Shaping a minibinder against a DUF1203 protein

The target is a DUF1203 domain-containing protein from Pseudomonadota. Its site combines strands and loops, offering nonpolar side chains, exposed backbone and some positive charge.

Target sequence: MTYRINGLAPDPFLKFYGLSDAALAESGVIRYEVETCPGFPDRIGMKDIAPGENALLLNYEHLPVSSPYRSCHAIFVQEGADRAYDRVGVVPEVMTRRAIALRGVDERGFIVDADIAQGNEIEPLIHRLFENSAVDYIHAHHAHNAKHGCFSGLIERV

The binder has 63 residues and meets the site with two helices.

Starting design: GSEEEAEYDAIEKAMEKILYALQIAWYAIFAKGDDDDEELDRLDEMIFIIEQALQSFRMFRLQ

All structures and outcomes here are computed predictions, untested by experiment. Each round edits the parent sequence, meaning the best design so far.

How should E16A/D44H rank against the parent sequence in binding the target? Far below it, by prediction. In the parent, binder Asp44 on helix 2 hydrogen-bonds to target Asn145 and His148, while binder Glu16 on helix 1 only grazes target Arg70. The variant cannot be placed reliably. A bulky histidine may fit poorly in aspartate's polar niche, but neither edit is tested alone.

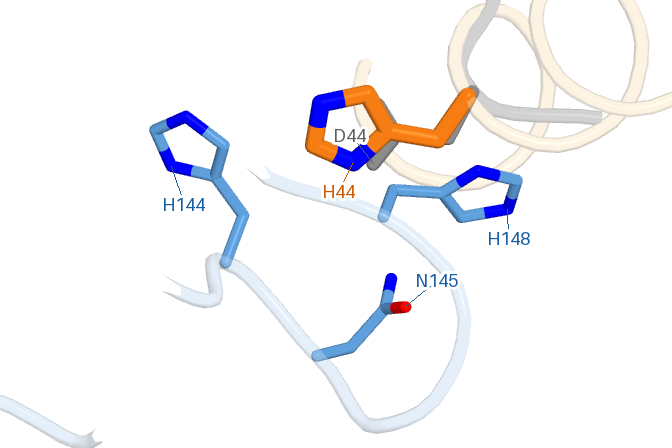
D44H beside target His144, Asn145 and His148, with the old side chain gray, the new one orange and target residues blue. Dashes in these pictures mark polar contacts in a single prediction; the discussion ignores those that don't recur across predictions.

With E12Y/Q23L, is binding tightened or loosened? Greatly loosened, the prediction suggests, and no dependable bound structure emerges. Binder Glu12 forms a salt bridge with target Arg70, and binder Gln23 hydrogen-bonds to target His73 and the Ala74 backbone. Tyrosine lacks the charge and leucine the polar group, so either loss could matter.

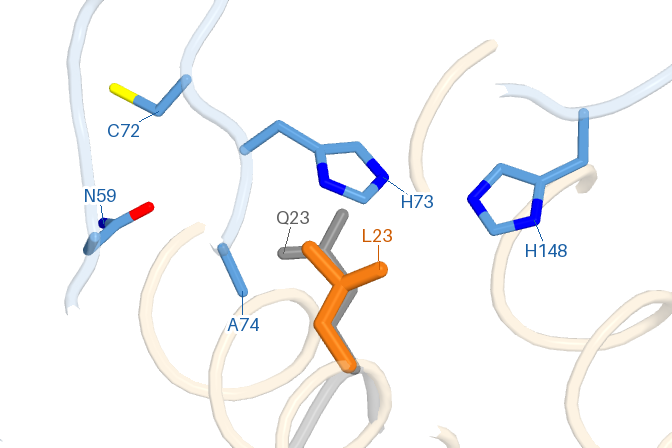
Q23L, overlaid on the parent's pose, near target His73 and Ala74.

Does Y20N/I24R/F30Y/L62F sacrifice binding strength? Yes, predicted strength falls. Binder Tyr20 lies against target Leu58, Asn59 and Ala74, whereas the smaller asparagine reaches only Asn59. Binder Arg24 and Tyr30 add hydrogen bonds to the target backbone at Gly28 and Gly39 respectively, and binder Phe62 trades target Ser67 for Phe110. Binder Gln23 and Gln55 also lose some packing. The lost packing plausibly outweighs the new bonds.

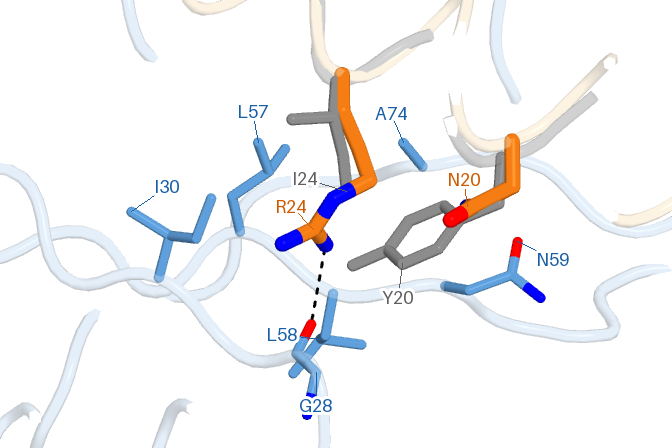
Y20N and I24R among target Gly28, Ile30, Leu58, Asn59 and Ala74.

Can you tell whether F30Y/L62M damages the interface? No damage is expected; binding likely benefits, and both edits carry forward. Binder Tyr30 rests on target Gly39 as phenylalanine does, but its hydroxyl allows a hydrogen bond to the backbone there. Binder Met62 keeps leucine's contacts with target Ser67 and Pro68. The added bond is an appealing explanation, although methionine may contribute.

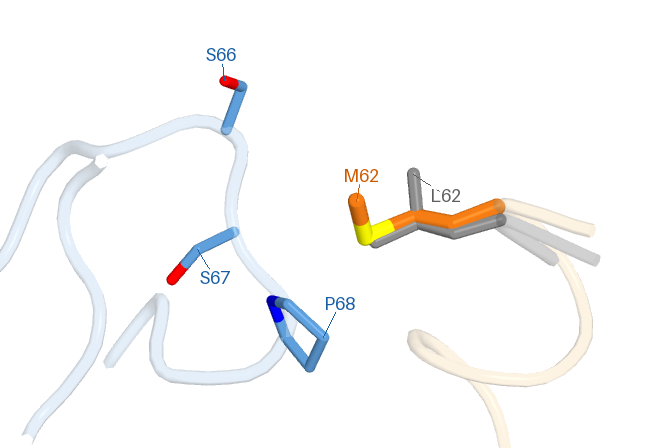
L62M beside target Ser66, Ser67 and Pro68.

Where should D44S/F48M rank against the parent sequence? About level in predicted binding, so the parent stays. Binder Ser44 preserves aspartate's hydrogen bonds to target Asn145 and His148, and binder Met48 replaces phenylalanine against target Lys147. Binder Ser44 and Trp26 gain packing against target His148, and binder Tyr27 bonds to target His144, without evident benefit. Binder position 44 seems able to do without a negative charge.

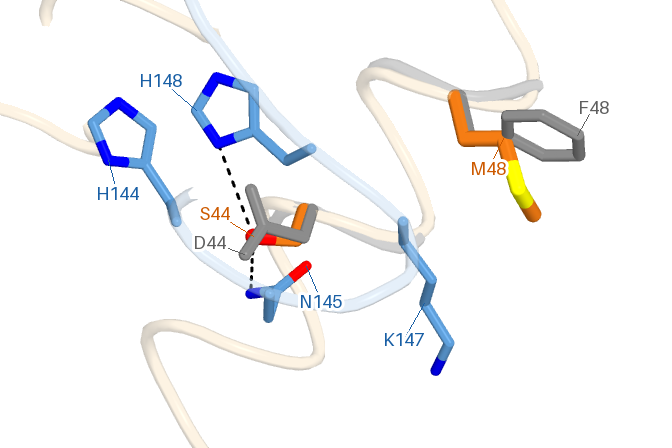
D44S and F48M with target His144, Asn145, Lys147 and His148.

Does Q55L/R58G tighten or loosen binding? It tightens it, by the look of the model, and both edits join the parent sequence. Binder Leu55 covers target Pro68 and Tyr69 as glutamine does, with a more nonpolar surface. Binder Gly58 gives up arginine's packing and its hydrogen bond to the backbone of target Arg70, but also removes a positive charge beside that residue. Less repulsion, a better hydrophobic match or both could explain the gain.

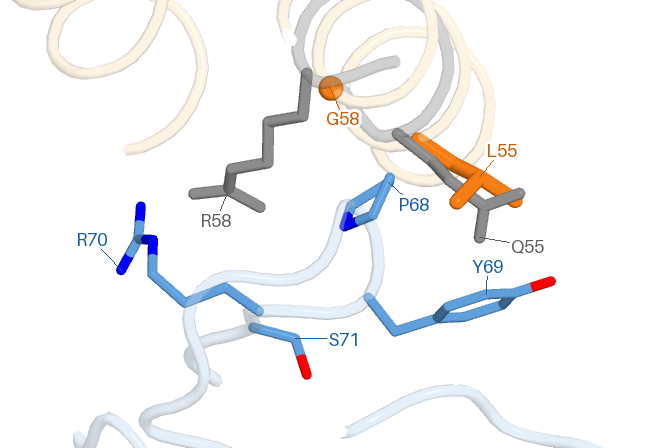
Q55L and R58G near target Pro68, Tyr69 and Arg70.

Is binding strength sacrificed with Y20W/Q23E? Yes, heavily in the prediction, which finds no convincing placement. The parent's Tyr20 hydrogen-bonds to the target backbone at Gly28, Leu57 and Asn59, and its Gln23 to target His73 and Ala74. Enlarging the ring while adding a charge one helical turn away may disturb this shared patch, but the result convicts neither edit individually.

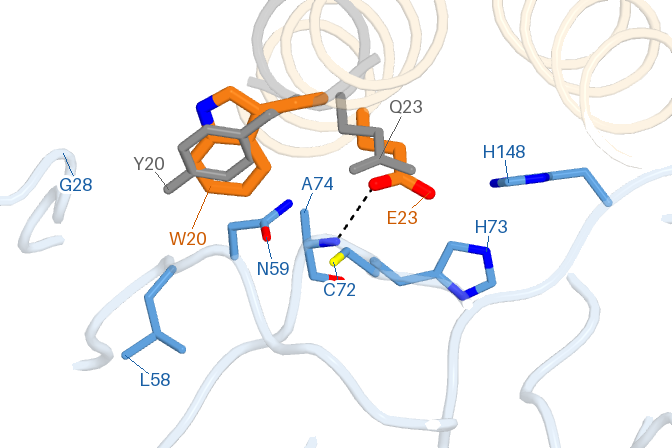
Y20W and Q23E with target Gly28, Asn59, His73 and Ala74.

Would A31G/F48H damage the interface? Yes, predicted binding suffers badly, leaving the bound arrangement uncertain. In the parent, binder Ala31 touches target Tyr32 and binder Phe48 lies along target Lys147. Glycine removes a methyl group and tends to destabilize helices, while histidine offers a more polar ring to lysine's hydrocarbon stem. Either could be responsible.

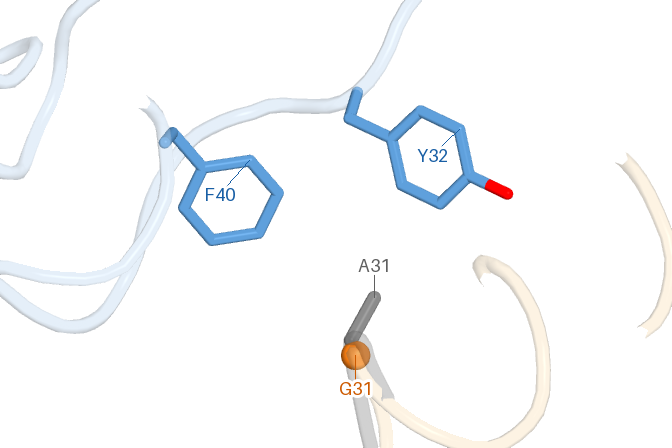
A31G beside target Tyr32 and Phe40.

How does Y30L/M59I rank against the parent sequence? Below it in modelled binding. Binder Leu30 makes no lasting contact, forfeiting tyrosine's packing and hydrogen bond at target Gly39. Binder Ile59 still touches target Pro68 but loses methionine's contact with target Tyr69. Both replacements appear to lack the reach these loops call for.

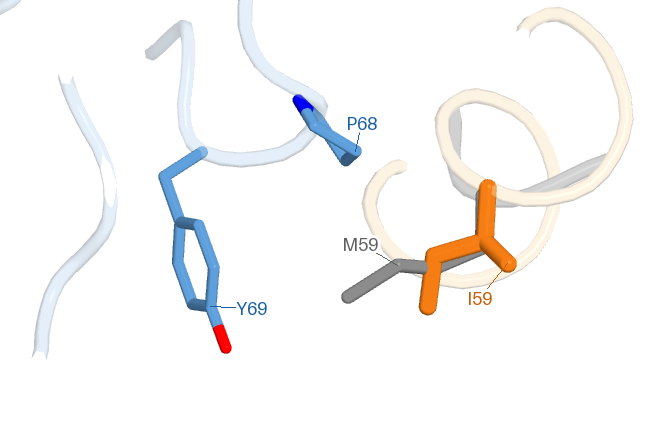
M59I next to target Pro68 and Tyr69.

With E16N/Y20W, is the hold on the target tighter or looser? Looser, going by the prediction. In the current parent, binder Glu16 forms a salt bridge with target Arg70, which neutral asparagine cannot maintain. In the variant, binder Arg61 also sits near that positive charge. Binder Trp20 packs against target Leu57, Leu58, Asn59 and Ala74 without tyrosine's backbone hydrogen bonds. The cost could lie in charge balance, hydrogen bonding or both.

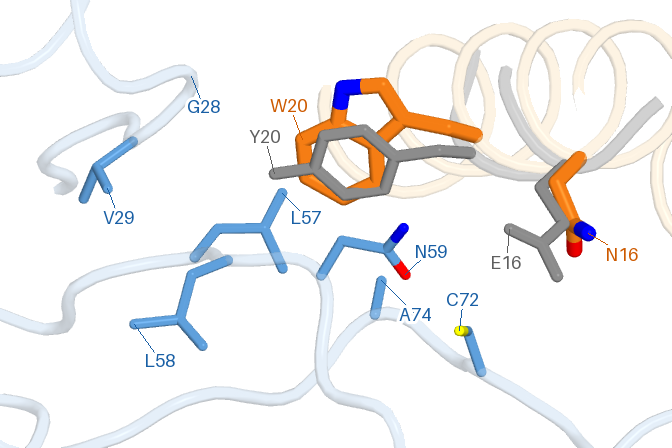
E16N and Y20W with target Gly28, Leu57, Leu58, Asn59 and Ala74.

Does Q23E/I24V/E45D/M59W sacrifice binding strength? No, predicted strength improves, and all four edits carry forward. Binder Trp59 extends methionine's coverage of target Pro68 and Tyr69 to Phe110. Binder Asp45 forms a salt bridge with target Lys147, where glutamate has no stable contact. Binder Glu23 keeps the bond to target Ala74 but leaves target His73, which now bonds to binder Glu51, and binder Val24 stays against target Ile30. The broader packing and new charge pair are plausible contributors, though no edit is isolated.

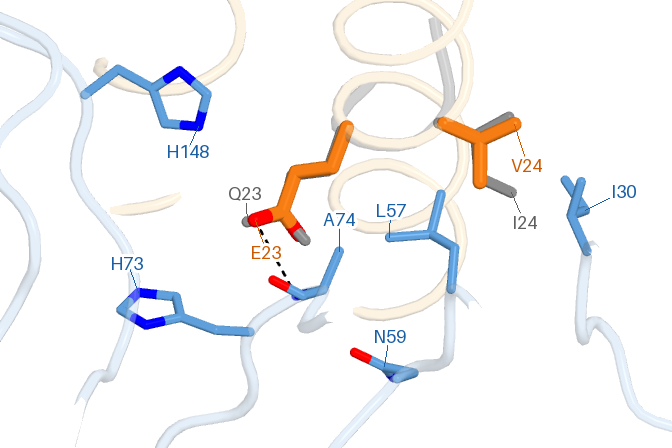
Q23E and I24V near target Ile30, His73 and Ala74.

Can you say whether E23D/F48Y harms the interface? Yes, binding is expected to suffer severely, and the model settles on no trustworthy complex. Aspartate is a carbon shorter than binder Glu23 and may fall short of the target Ala74 backbone. Tyrosine adds a hydroxyl to binder Phe48, which could also upset the fit against target Lys147.

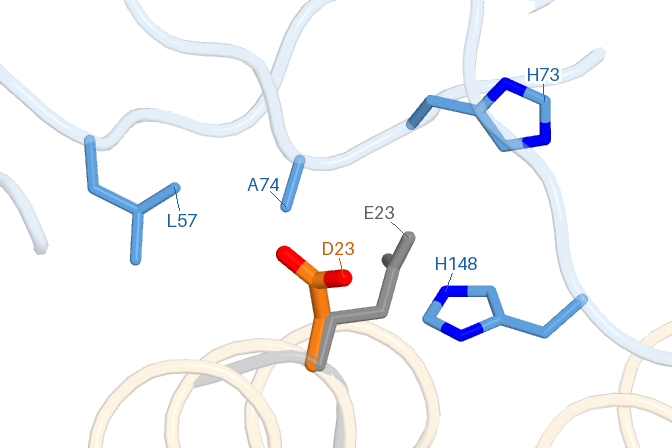
E23D, superimposed on the parent's pose, with target Leu57, His73, Ala74 and His148.

Where does E16V/E23R/V24L/Y27F stand relative to the parent sequence? Far below in computed binding, with no reliable placement. The edits remove the charge pairing binder Glu16 with target Arg70 and the hydroxyl linking binder Tyr27 to target His144. They also put a long, positive side chain where binder Glu23 meets target Ala74, and enlarge binder Val24 beside target Ile30. Their effects cannot be separated.

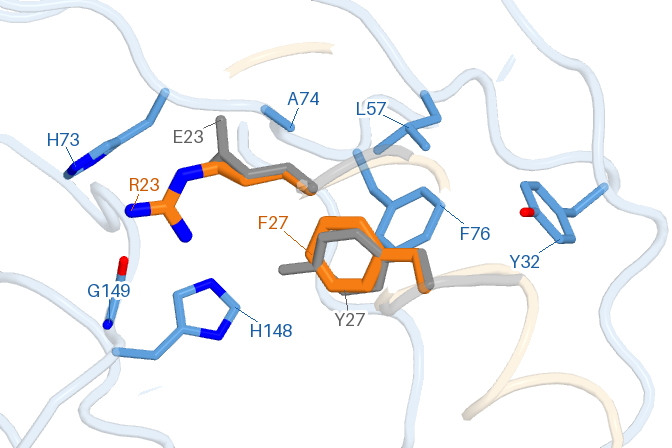
E23R and Y27F, laid onto the parent's pose, near target Leu57, Ala74 and Phe76.

Is binding tightened or loosened by E23V/Y30K/D45V/F48E? Sharply loosened, it appears from a prediction that yields no clear binding geometry. Valines cannot reproduce binder Glu23's hydrogen bond to target Ala74 or binder Asp45's salt bridge to target Lys147. Charged side chains also replace the binder's rings against target Gly39 and Lys147. Binder Glu48 might in principle pair with that lysine, but no rescue is apparent.

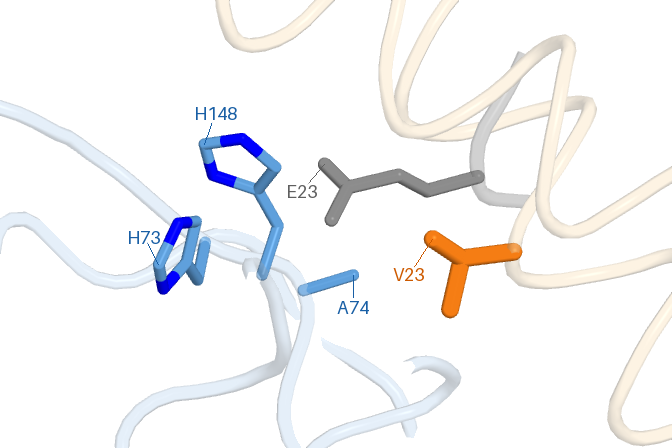
E23V beside target His73, Ala74 and His148.

Does Y20W/D44S cost binding strength? No, predicted strength is roughly preserved, and the parent sequence stays. Binder Trp20 loses tyrosine's backbone hydrogen bonds but covers target Leu57, Leu58, Asn59 and Ala74, while binder Ser44 retains the bonds to target Asn145 and His148. Aromatic packing may therefore matter more than the hydroxyl at binder position 20. The earlier setbacks with tryptophan probably involve its companion edits or the different parents.

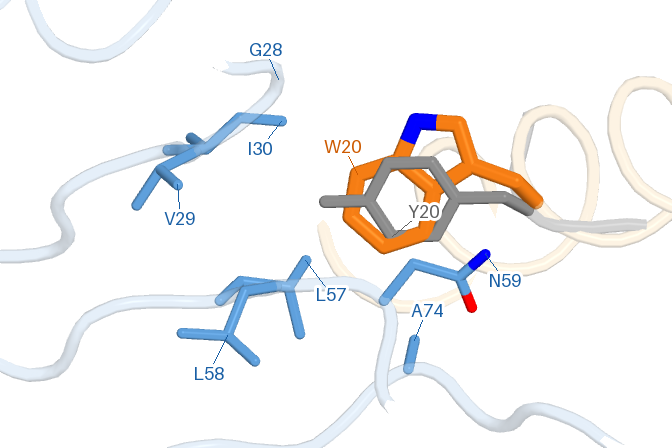
Y20W among target Gly28, Leu57, Leu58, Asn59 and Ala74.

Would you expect E23M/G58L to damage the interface? Yes, modelled binding suffers greatly, and the binder's position becomes uncertain. Methionine is a poor substitute for binder Glu23 in hydrogen-bonding to target Ala74. Leucine adds bulk where binder Gly58 only brushes target Pro68, although the starting design accommodates arginine there, so size alone is a weak explanation.

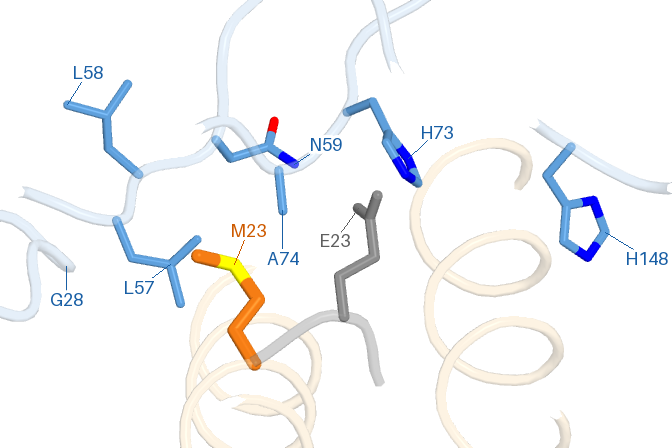
E23M near target Leu57, Asn59, His73 and Ala74.

How should L19K/F48V be ranked against the parent sequence? About level in predicted binding, so neither edit is kept. Binder Lys19 turns leucine's glancing contact with target Cys72 into a backbone hydrogen bond, and binder Val48 still touches target Lys147. Meanwhile, binder Glu16, Trp26 and Tyr27 lose their respective links to target Arg70, His148 and His144. Gains and losses may cancel, or these contacts may each matter little.

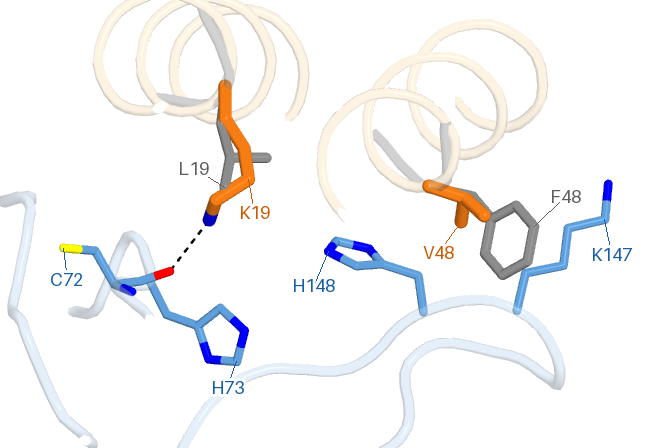
L19K and F48V with target Cys72, His73, Lys147 and His148.

With Y20L/I47T, does binding tighten or loosen? It loosens markedly in the model, which offers no credible bound arrangement. Leucine lacks binder Tyr20's broad ring against target Leu58, Asn59 and Ala74, and threonine offers target His148 less nonpolar surface than binder Ile47. Weaker packing on both helices is a reasonable inference.

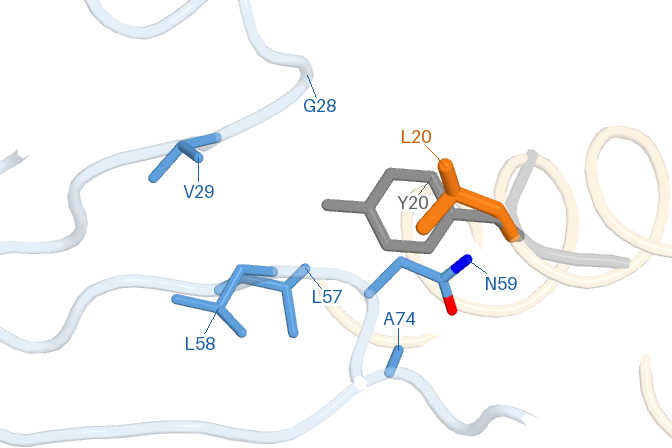
Y20L, overlaid on the parent's pose, near target Gly28, Leu58, Asn59 and Ala74.

The best design overall carries Q23E/I24V/F30Y/E45D/Q55L/R58G/M59W/L62M. Its predicted binding is far better than that of the starting design, and its interface is modelled with confidence.

Final design: GSEEEAEYDAIEKAMEKILYALEVAWYAIYAKGDDDDEELDRLDDMIFIIEQALLSFGWFRMQ

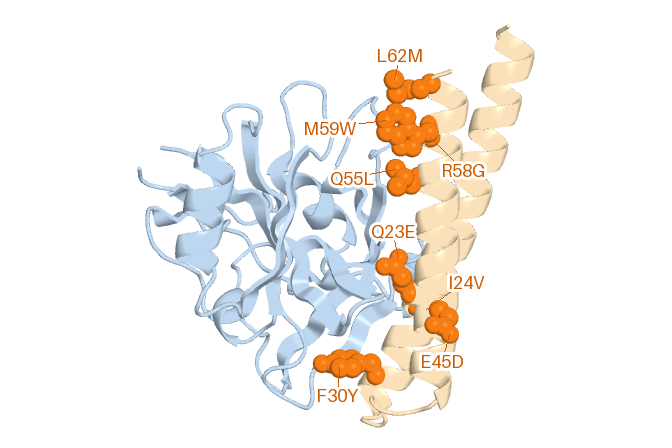
The whole final complex, with the target pale blue, the binder pale orange and side chains that differ from the start as orange spheres.

What does this target want from a binder? Since the edits come in groups, the lessons are inferences. On helix 1, the predictions favor a large aromatic at position 20 over target Leu58, Asn59 and Ala74, and glutamate or glutamine at 23 to reach the Ala74 backbone. They favor tyrosine at 30 for target Gly39. Binder Val24, Trp26, Tyr27 and Ala31 supply the surrounding packing, while acidic residues at 12 and 16 face target Arg70.

On helix 2, the predictions favor a small hydrogen-bonding residue at 44, either aspartate or serine, and aspartate at 45 for target Lys147. Position 48 accepts nonpolar phenylalanine, methionine or valine. Binder Ile47 and Glu51 meet target His148 and His73 respectively, and hydrophobic Leu55, Trp59 and Met62 on the binder together cover target Pro68, Tyr69 and Phe110, with glycine at binder position 58.

The predictions argue against shrinking the binder's rings at 20 and 30, placing aspartate, arginine or nonpolar side chains at 23, or making 48 polar. Histidine at 44, glycine at 31 and positive charge near target Arg70 also call for caution.